User: A tyrosine sits amid the site on this target, a FaeA/PapI family transcriptional regulator from Streptomyces. How does the starting minibinder fit around it?

Target: MSDRAFRLYCYLLHYSRGWVTVQEAADACSLTNHQAREPLSELRKEGIVESRRVYEMGAHGRKTWHTHFRLLPETTNEAAS

Starting binder: GLSDEEQFERFLRENPDELAEMLKRELRRVRGNPRAARFLIRVFMMLMRLGIANSEEFERFLEQ

Modelled complex:
Amino acid sequence: MSDRAFRLYCYLLHYSRGWVTVQEAADACSLTNHQAREPLSELRKEGIVESRRVYEMGAHGRKTWHTHFRLLPETTNEAAS
Amino acid sequence: GLSDEEQFERFLRENPDELAEMLKRELRRVRGNPRAARFLIRVFMMLMRLGIANSEEFERFLEQ
């Protein structure tokens, strides 16, 4: 487990209330978006987080695809059906 | 300022009930997923290395 992945995990545990952008997570951990990509992928590969792509307004004023992350939800009895 | 790691450390030291609730929530979240459970163990080892969690807390986590 990398130090960056541990820091991002701590952020998700403590501060996040749902889906966060790569930008939000990176800023909270004093990382660039580029630096945050691989540690977030590490968390996803470990089964700790999930990702989704969202089509939203980018910095250049045009909509593009952005990746959002969150901790996987708790197991529920609903899945037992 | 403080890194997120340092802020998290301070939060846990000041809020032992929150640490206990976090541990319970994480155990429930990773139940039935051995890969995620191993990752969570590594997280606890890091917490002990940083002096935030102790071996008694870790033993309680493992008894789940």
């Amino acid at each position: 487990m990398s130090d960056r992945a541990f820091r991002l995990y701590c952020y998700l545990l403590h501060y996040s209330r749902g889906w966060v952008t790569v930008q939000e997570a990176a800023d909270a951990c004093s990382l660039t978006n580029h630096q945050a990509r691989e540690p977030l992928s590490e968390l996803r590969k470990e089964g700790i987080v999930e990702s989704r792509r969202v089509y939203e307004m980018g910095a250049h004023g045009r909509k593009t695809w952005h990746t959002h992350f969150r901790l996987l939800p708790e197991t529920t009895n609903e899945a037992a059906s | 300022g403080l890194s997120d790691e340092e802020q998290f450390e301070r939060f846990l030291r000041e809020n032992p009930d929150e640490l206990a609730e976090m541990l319970k929530r994480e155990l429930r979240r990773v139940r039935g997923n051995p890969r995620a459970a191993r990752f969570l163990i590594r997280v606890f080892m890091m917490l002990m290395r940083l002096g935030i969690a102790n071996s008694e807390e870790f033993e309680r986590f493992l008894e789940q």

Expert: That is the target's Tyr9, which hydrogen-bonds to binder Glu26 on helix 2. The binder's helix 3 covers target Met1, Phe6, Tyr9 and Glu46, while its helix 1 lies against target Arg7, Cys10 and His14. All structures and mutation effects here are inferred from a model's predicted interfaces, not measured.

User: With that as the baseline, what does F8R in helix 1 do?

Expert: Computed binding goes down. Binder Phe8 rests against target Cys10, and with arginine there the model cannot place the binder reliably. A charged group may be a poor match for that nonpolar contact.

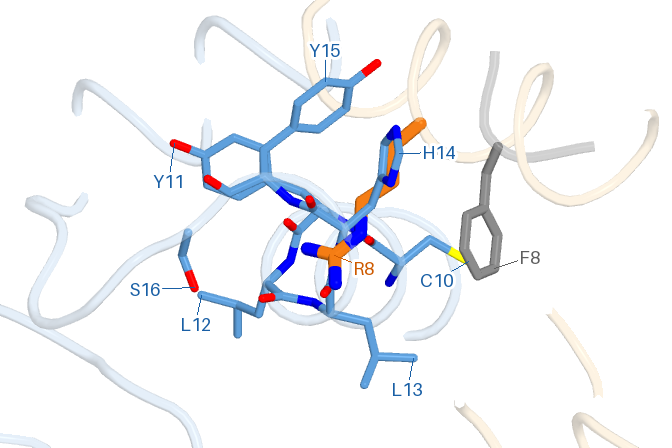
F8R is overlaid on the baseline pose near target Cys10, Leu13 and His14, with the old side chain gray, the new one orange and target residues blue. The close-ups each come from a single predicted structure, whose polar contacts are dashed; only those that persist from model to model count as bonds in the text.

User: What about R42Y, in helix 3?

Expert: It is predicted to weaken binding. Binder Arg42 touches target Met1 and forms a salt bridge with target Glu46. The variant has no dependable pose, but the missing positive charge is a likely cause.

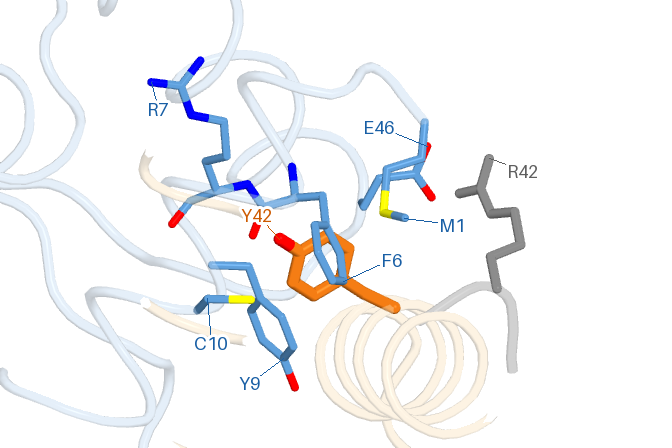
R42Y is overlaid on the baseline pose near target Met1, Phe6 and Glu46.

User: How does F11L in helix 1 fare?

Expert: It comes out behind in the prediction. Binder Phe11 lies against target His14, and with leucine the binder's placement is uncertain. Leucine is still hydrophobic, but it lacks a flat ring, which may suit histidine better.

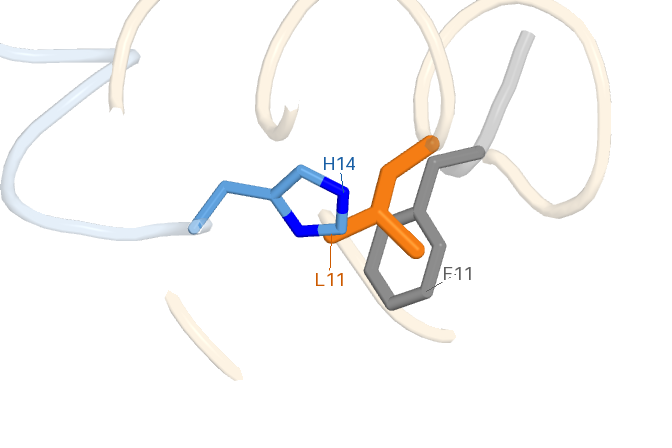
F11L is overlaid on the baseline pose beside target His14.

User: And R35Y, early in helix 3?

Expert: The predicted effect is negative. Binder Arg35 hydrogen-bonds to the backbone of target Lys45 and pairs with the charge of target Glu46. Tyrosine cannot form that salt bridge, which may be why no clear binding arrangement emerges.

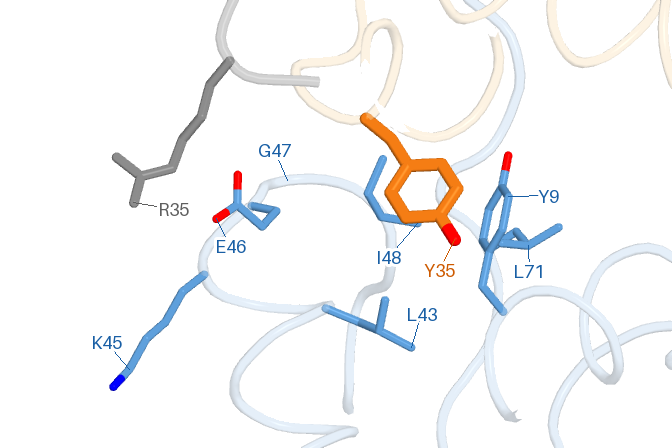
R35Y is overlaid on the baseline pose near target Lys45, Glu46 and Gly47.

User: What happens with F11L+R29E?

Expert: This design is expected to be a weaker binder, and its pose is unresolved. Besides losing the ring against target His14, it reverses the charge of Arg29 in binder helix 2. That arginine hydrogen-bonds to the backbone of target Ile48 and lies along the target loop from Leu71 to Glu74. Glutamate could be repelled by Glu74, but F11L is unfavorable alone, so the share due to R29E is unclear.

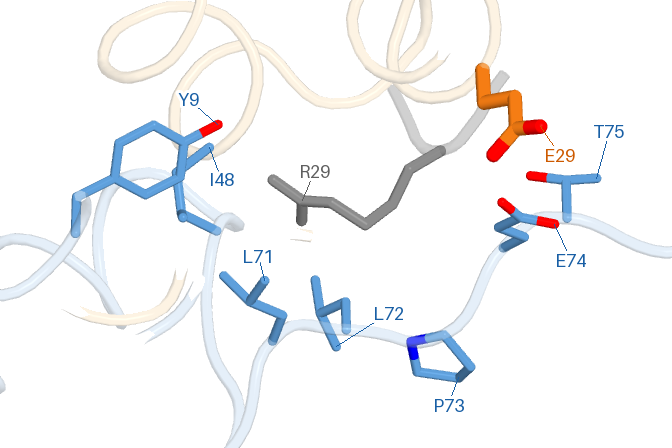
R29E is overlaid on the baseline pose near target Ile48, Leu71, Leu72, Pro73 and Glu74.

User: What does F39G do in helix 3?

Expert: It lowers computed binding. Binder Phe39 nestles among target Met1, Tyr9, Leu43, Glu46 and Ile48. The model settles on no placement with glycine, which would presumably leave this largely nonpolar pocket empty and could loosen the helix.

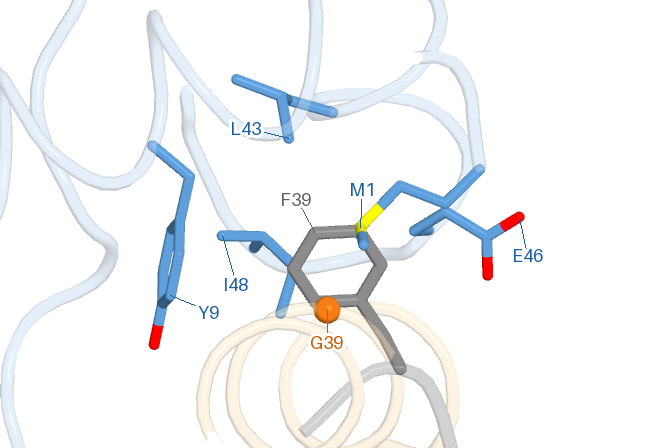
F39G is overlaid on the baseline pose among target Met1, Tyr9, Leu43, Glu46 and Ile48.

User: And F39V at the same position?

Expert: Valine also falls behind in the prediction, without a trustworthy pose. It is nonpolar but short and branched near the backbone, so it probably cannot reach across the pocket as the ring does.

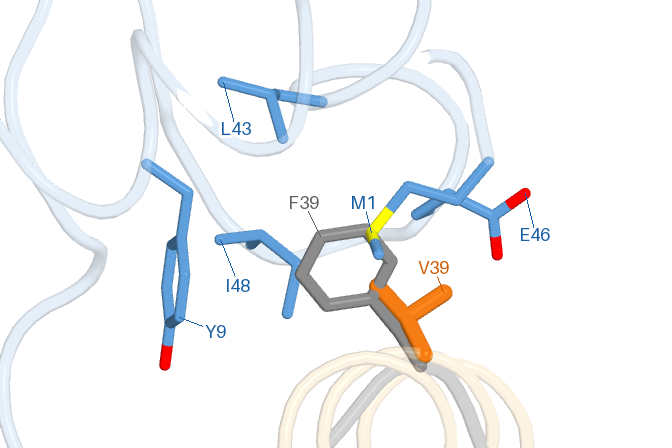
F39V is overlaid on the baseline pose among target Met1, Tyr9, Leu43, Glu46 and Ile48.

User: How about F39Q+R42Y?

Expert: The pair is predicted to weaken binding. It puts a polar amide in place of the pocket's ring and removes a positive charge facing target Glu46. Either could hurt, and the modelled complex is too uncertain to show new contacts.

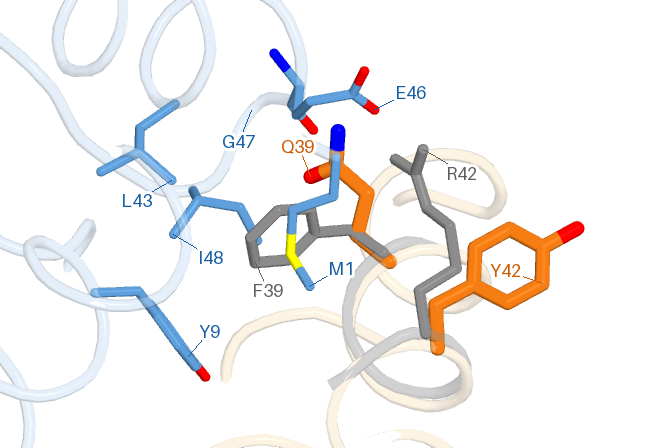
F39Q+R42Y is overlaid on the baseline pose near target Met1, Tyr9, Leu43, Glu46 and Ile48.

User: What is the result for F39M?

Expert: Computed binding drops, again with no reliable placement. Methionine is long and hydrophobic, so those properties alone seem insufficient. The pocket by target Tyr9 may prefer phenylalanine's broad, rigid shape.

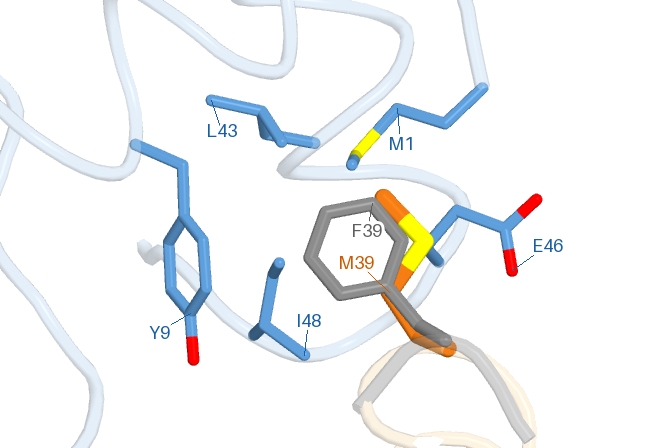
F39M is shown with target Met1, Tyr9, Leu43, Glu46 and Ile48.

User: And M46R, further along helix 3?

Expert: Computed binding goes up, and this design becomes the baseline. Binder Met46 touches target Met1 and Phe6. Arginine gives up Met1, stays against Phe6 and adds a salt bridge to target Asp3. It probably suits this spot because its hydrocarbon stem can cover a ring while its charged tip reaches an acid. Elsewhere, binder Phe8 gains contact with target Leu13.

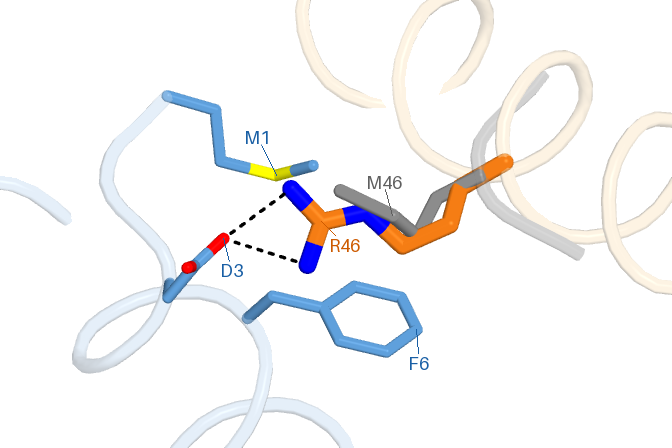
M46R is shown with target Met1, Asp3 and Phe6.

User: What does E5F+F39E do to that baseline?

Expert: The predicted effect is strongly negative. In the baseline, Glu5 in binder helix 1 lies against target Phe6 and Arg7, and binder Phe39 fills its pocket. The variant cannot be positioned with confidence. Burying a negative charge beside target Glu46 is plausibly costly, though neither mutation is tested alone.

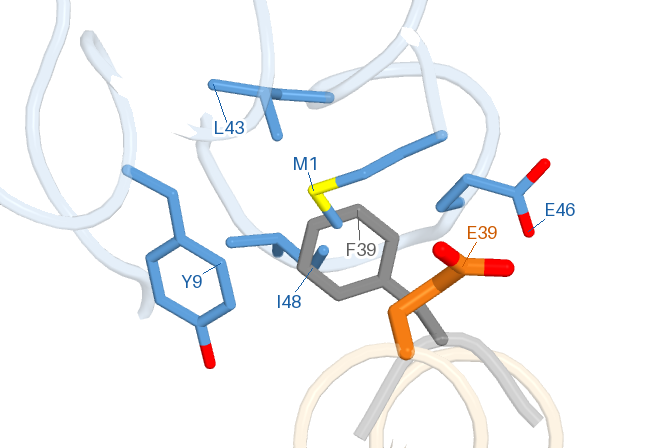
F39E is shown with target Met1, Tyr9, Leu43, Glu46 and Ile48.

User: How does R35A compare?

Expert: It comes out far behind in the prediction. In this baseline, binder Arg35 leans on target Glu46, and with alanine the pose becomes uncertain. Losing both reach and positive charge beside that acid is a likely explanation.

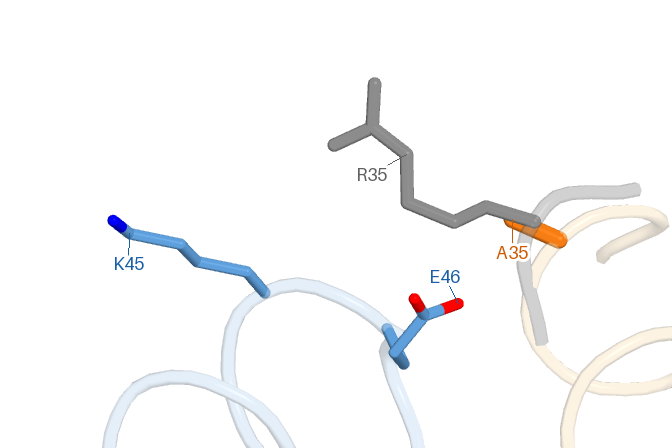
R35A is shown with target Lys45 and Glu46.

User: What about M22L+L50Q, in helices 2 and 3?

Expert: The pair is predicted to strengthen binding greatly, and both mutations join M46R in the baseline. Binder Met22 sits against target Leu13, whereas Leu22 only grazes target Leu13 and His14. Binder Leu50 has no consistent contact in the previous baseline, and Gln50 just brushes target Phe6.

Elsewhere, binder Arg46 adds packing against target Met1 and Asp3, and binder Leu47 meets target Phe6. Binder Phe8 leaves target Cys10, Leu13 and His14. The mutated residues' faint contacts do not explain so large a gain. The binder may settle differently on the target, and neither mutation can take the credit alone.

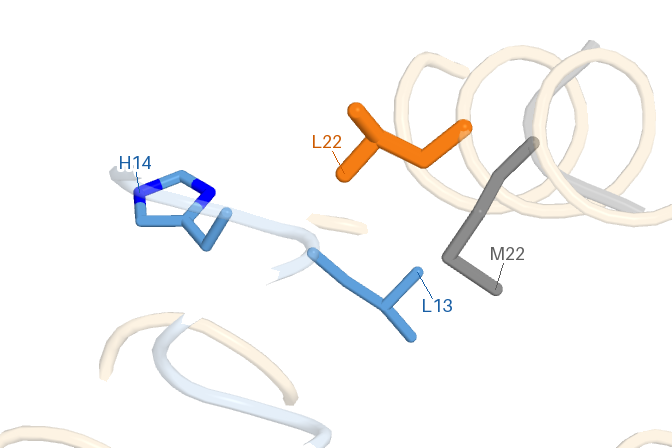
M22L is shown with target Leu13 and His14.

User: What comes of E26Q+F58W, in helices 2 and 4?

Expert: The design is expected to be a weaker binder. Binder Gln26 keeps glutamate's hydrogen bond to target Tyr9 and its packing against target Tyr9 and Leu13. Binder Trp58 keeps phenylalanine's contacts with target Cys10 and His14, reaches Leu13 and hydrogen-bonds to His14, while binder Glu59 loses touch with that histidine. These contacts offer no clear reason for the decline.

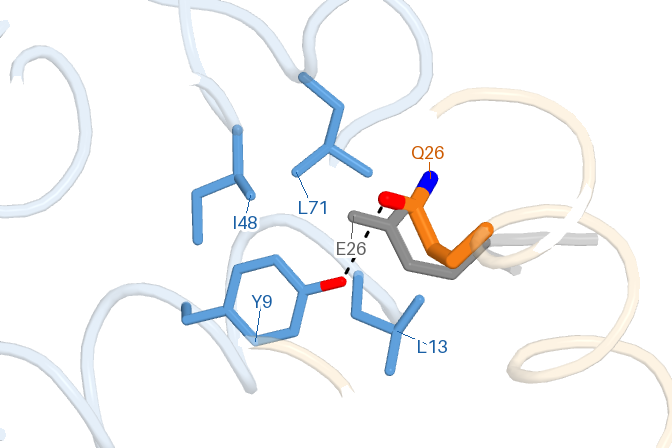
E26Q is shown with target Tyr9, Leu13, Ile48 and Leu71.

User: And L23M+V43F, in helices 2 and 3?

Expert: Computed binding goes down sharply. Binder Leu23 skims target Leu13, while Met23 makes no lasting contact. Binder Val43 sits against target Met1, Phe6 and Tyr9, and Phe43 extends that reach to target Cys10 and Leu13.

Binder Glu5 and Phe8 regain target contacts, but binder Phe58 loses target Cys10 and His14, and binder Glu26 loses its packing against target Tyr9. The larger ring may displace its neighbors, although its effect cannot be separated from that of L23M.

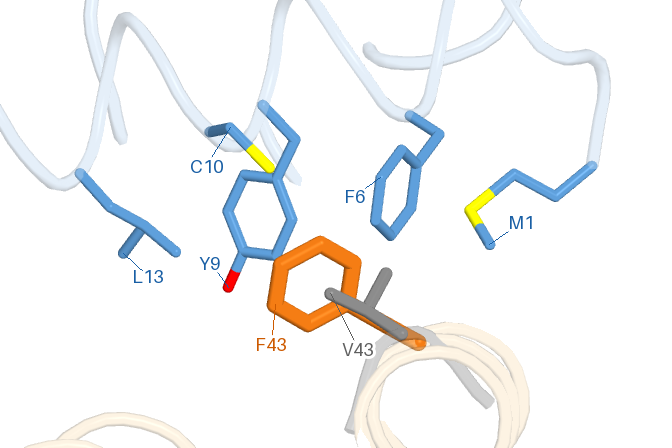
V43F is shown with target Met1, Phe6, Tyr9, Cys10 and Leu13.

User: How does L40F+R42P in helix 3 fare?

Expert: It is predicted to weaken binding greatly, leaving no credible pose. In the baseline, binder Leu40 touches target Tyr9, and binder Arg42 forms its salt bridge with target Glu46. Proline removes that charge and tends to disrupt helices, while phenylalanine might crowd Tyr9. Either or both could be responsible.

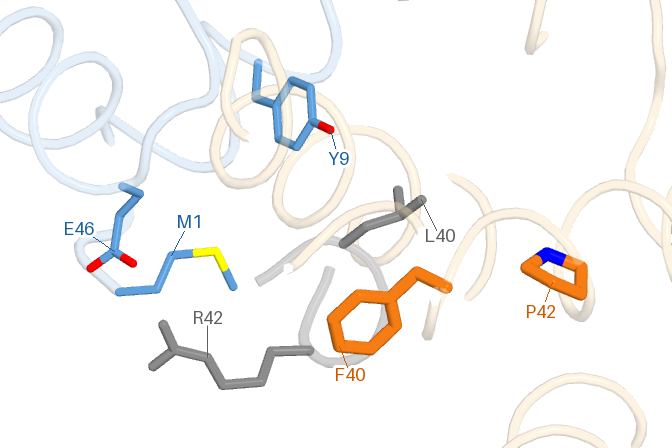
L40F+R42P is overlaid on the baseline pose near target Met1, Tyr9 and Glu46.

User: What does R35Y do on the current baseline?

Expert: Its predicted effect is negative here too. Binder Tyr35 still lies against target Glu46, but a hydrogen bond replaces arginine's salt bridge. Binder Ala36 loses its backbone hydrogen bond to Glu46, and binder Glu26 and Arg29 lose packing against target Tyr9 and Leu72, respectively. New contacts from binder Leu22 to target His14 and from binder Phe61 to target Arg7 apparently do not compensate. Together with R35A, this suggests that the position favors a positive charge.

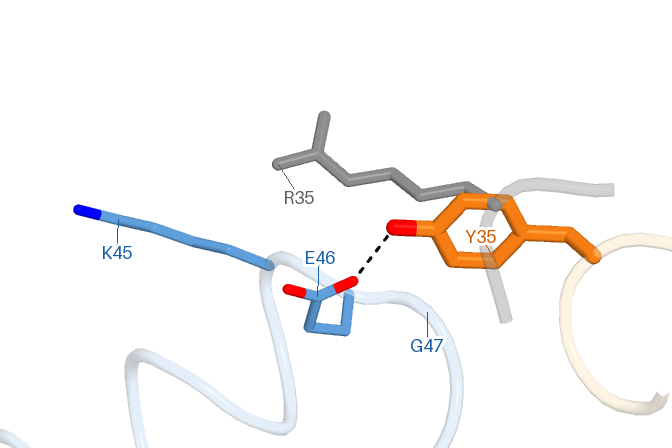
R35Y is shown with target Lys45, Glu46 and Gly47.

User: Which design is best overall?

Expert: M22L+M46R+L50Q comes out far ahead of the start in the prediction, with a confidently modelled interface.

Its sequence is: GLSDEEQFERFLRENPDELAELLKRELRRVRGNPRAARFLIRVFMRLMRQGIANSEEFERFLEQ

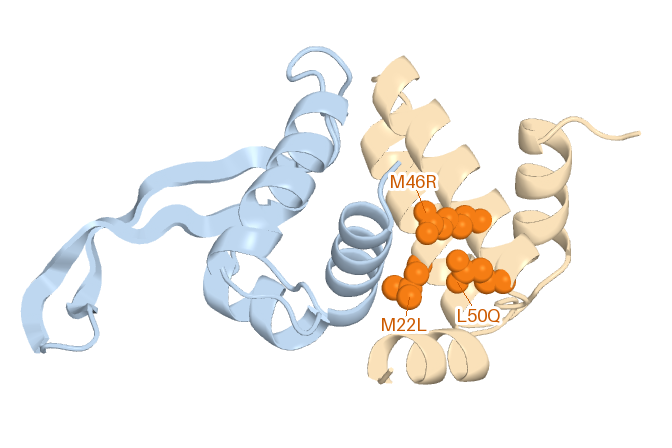
The whole final complex shows the target in pale blue and the binder in pale orange, with the side chains of M22L+M46R+L50Q as orange spheres.

User: So what does this target want from a binder?

Expert: The predictions favor a nonpolar face on helix 3, bordered by arginines. Binder Phe39 fills the pocket around target Tyr9, Leu43 and Ile48, while binder Leu40, Val43 and Leu47 together cover target Tyr9 and Phe6. The binder's arginines meet the target's acids: Arg35 and Arg42 pair with Glu46, Arg46 with Asp3, and Arg28, from helix 2, with Glu74.

Also on helix 2, binder Glu26 hydrogen-bonds to target Tyr9, and binder Arg29 to the backbone of target Ile48 and Leu72. In the best design, helix 4 takes the place of helix 1 around target Cys10 and His14, largely through the nonpolar binder residues Phe58, Phe61 and Leu62. Binder Leu22 and Gln50 are favored as a pair, despite little direct contact.

The predictions argue against replacing the ring at binder position 39 with a small, flexible or polar side chain, and against removing the arginines facing target Glu46. With less certainty, since the evidence comes from paired mutations, they also disfavor proline in helix 3 and extra bulk at binder positions 40 and 43.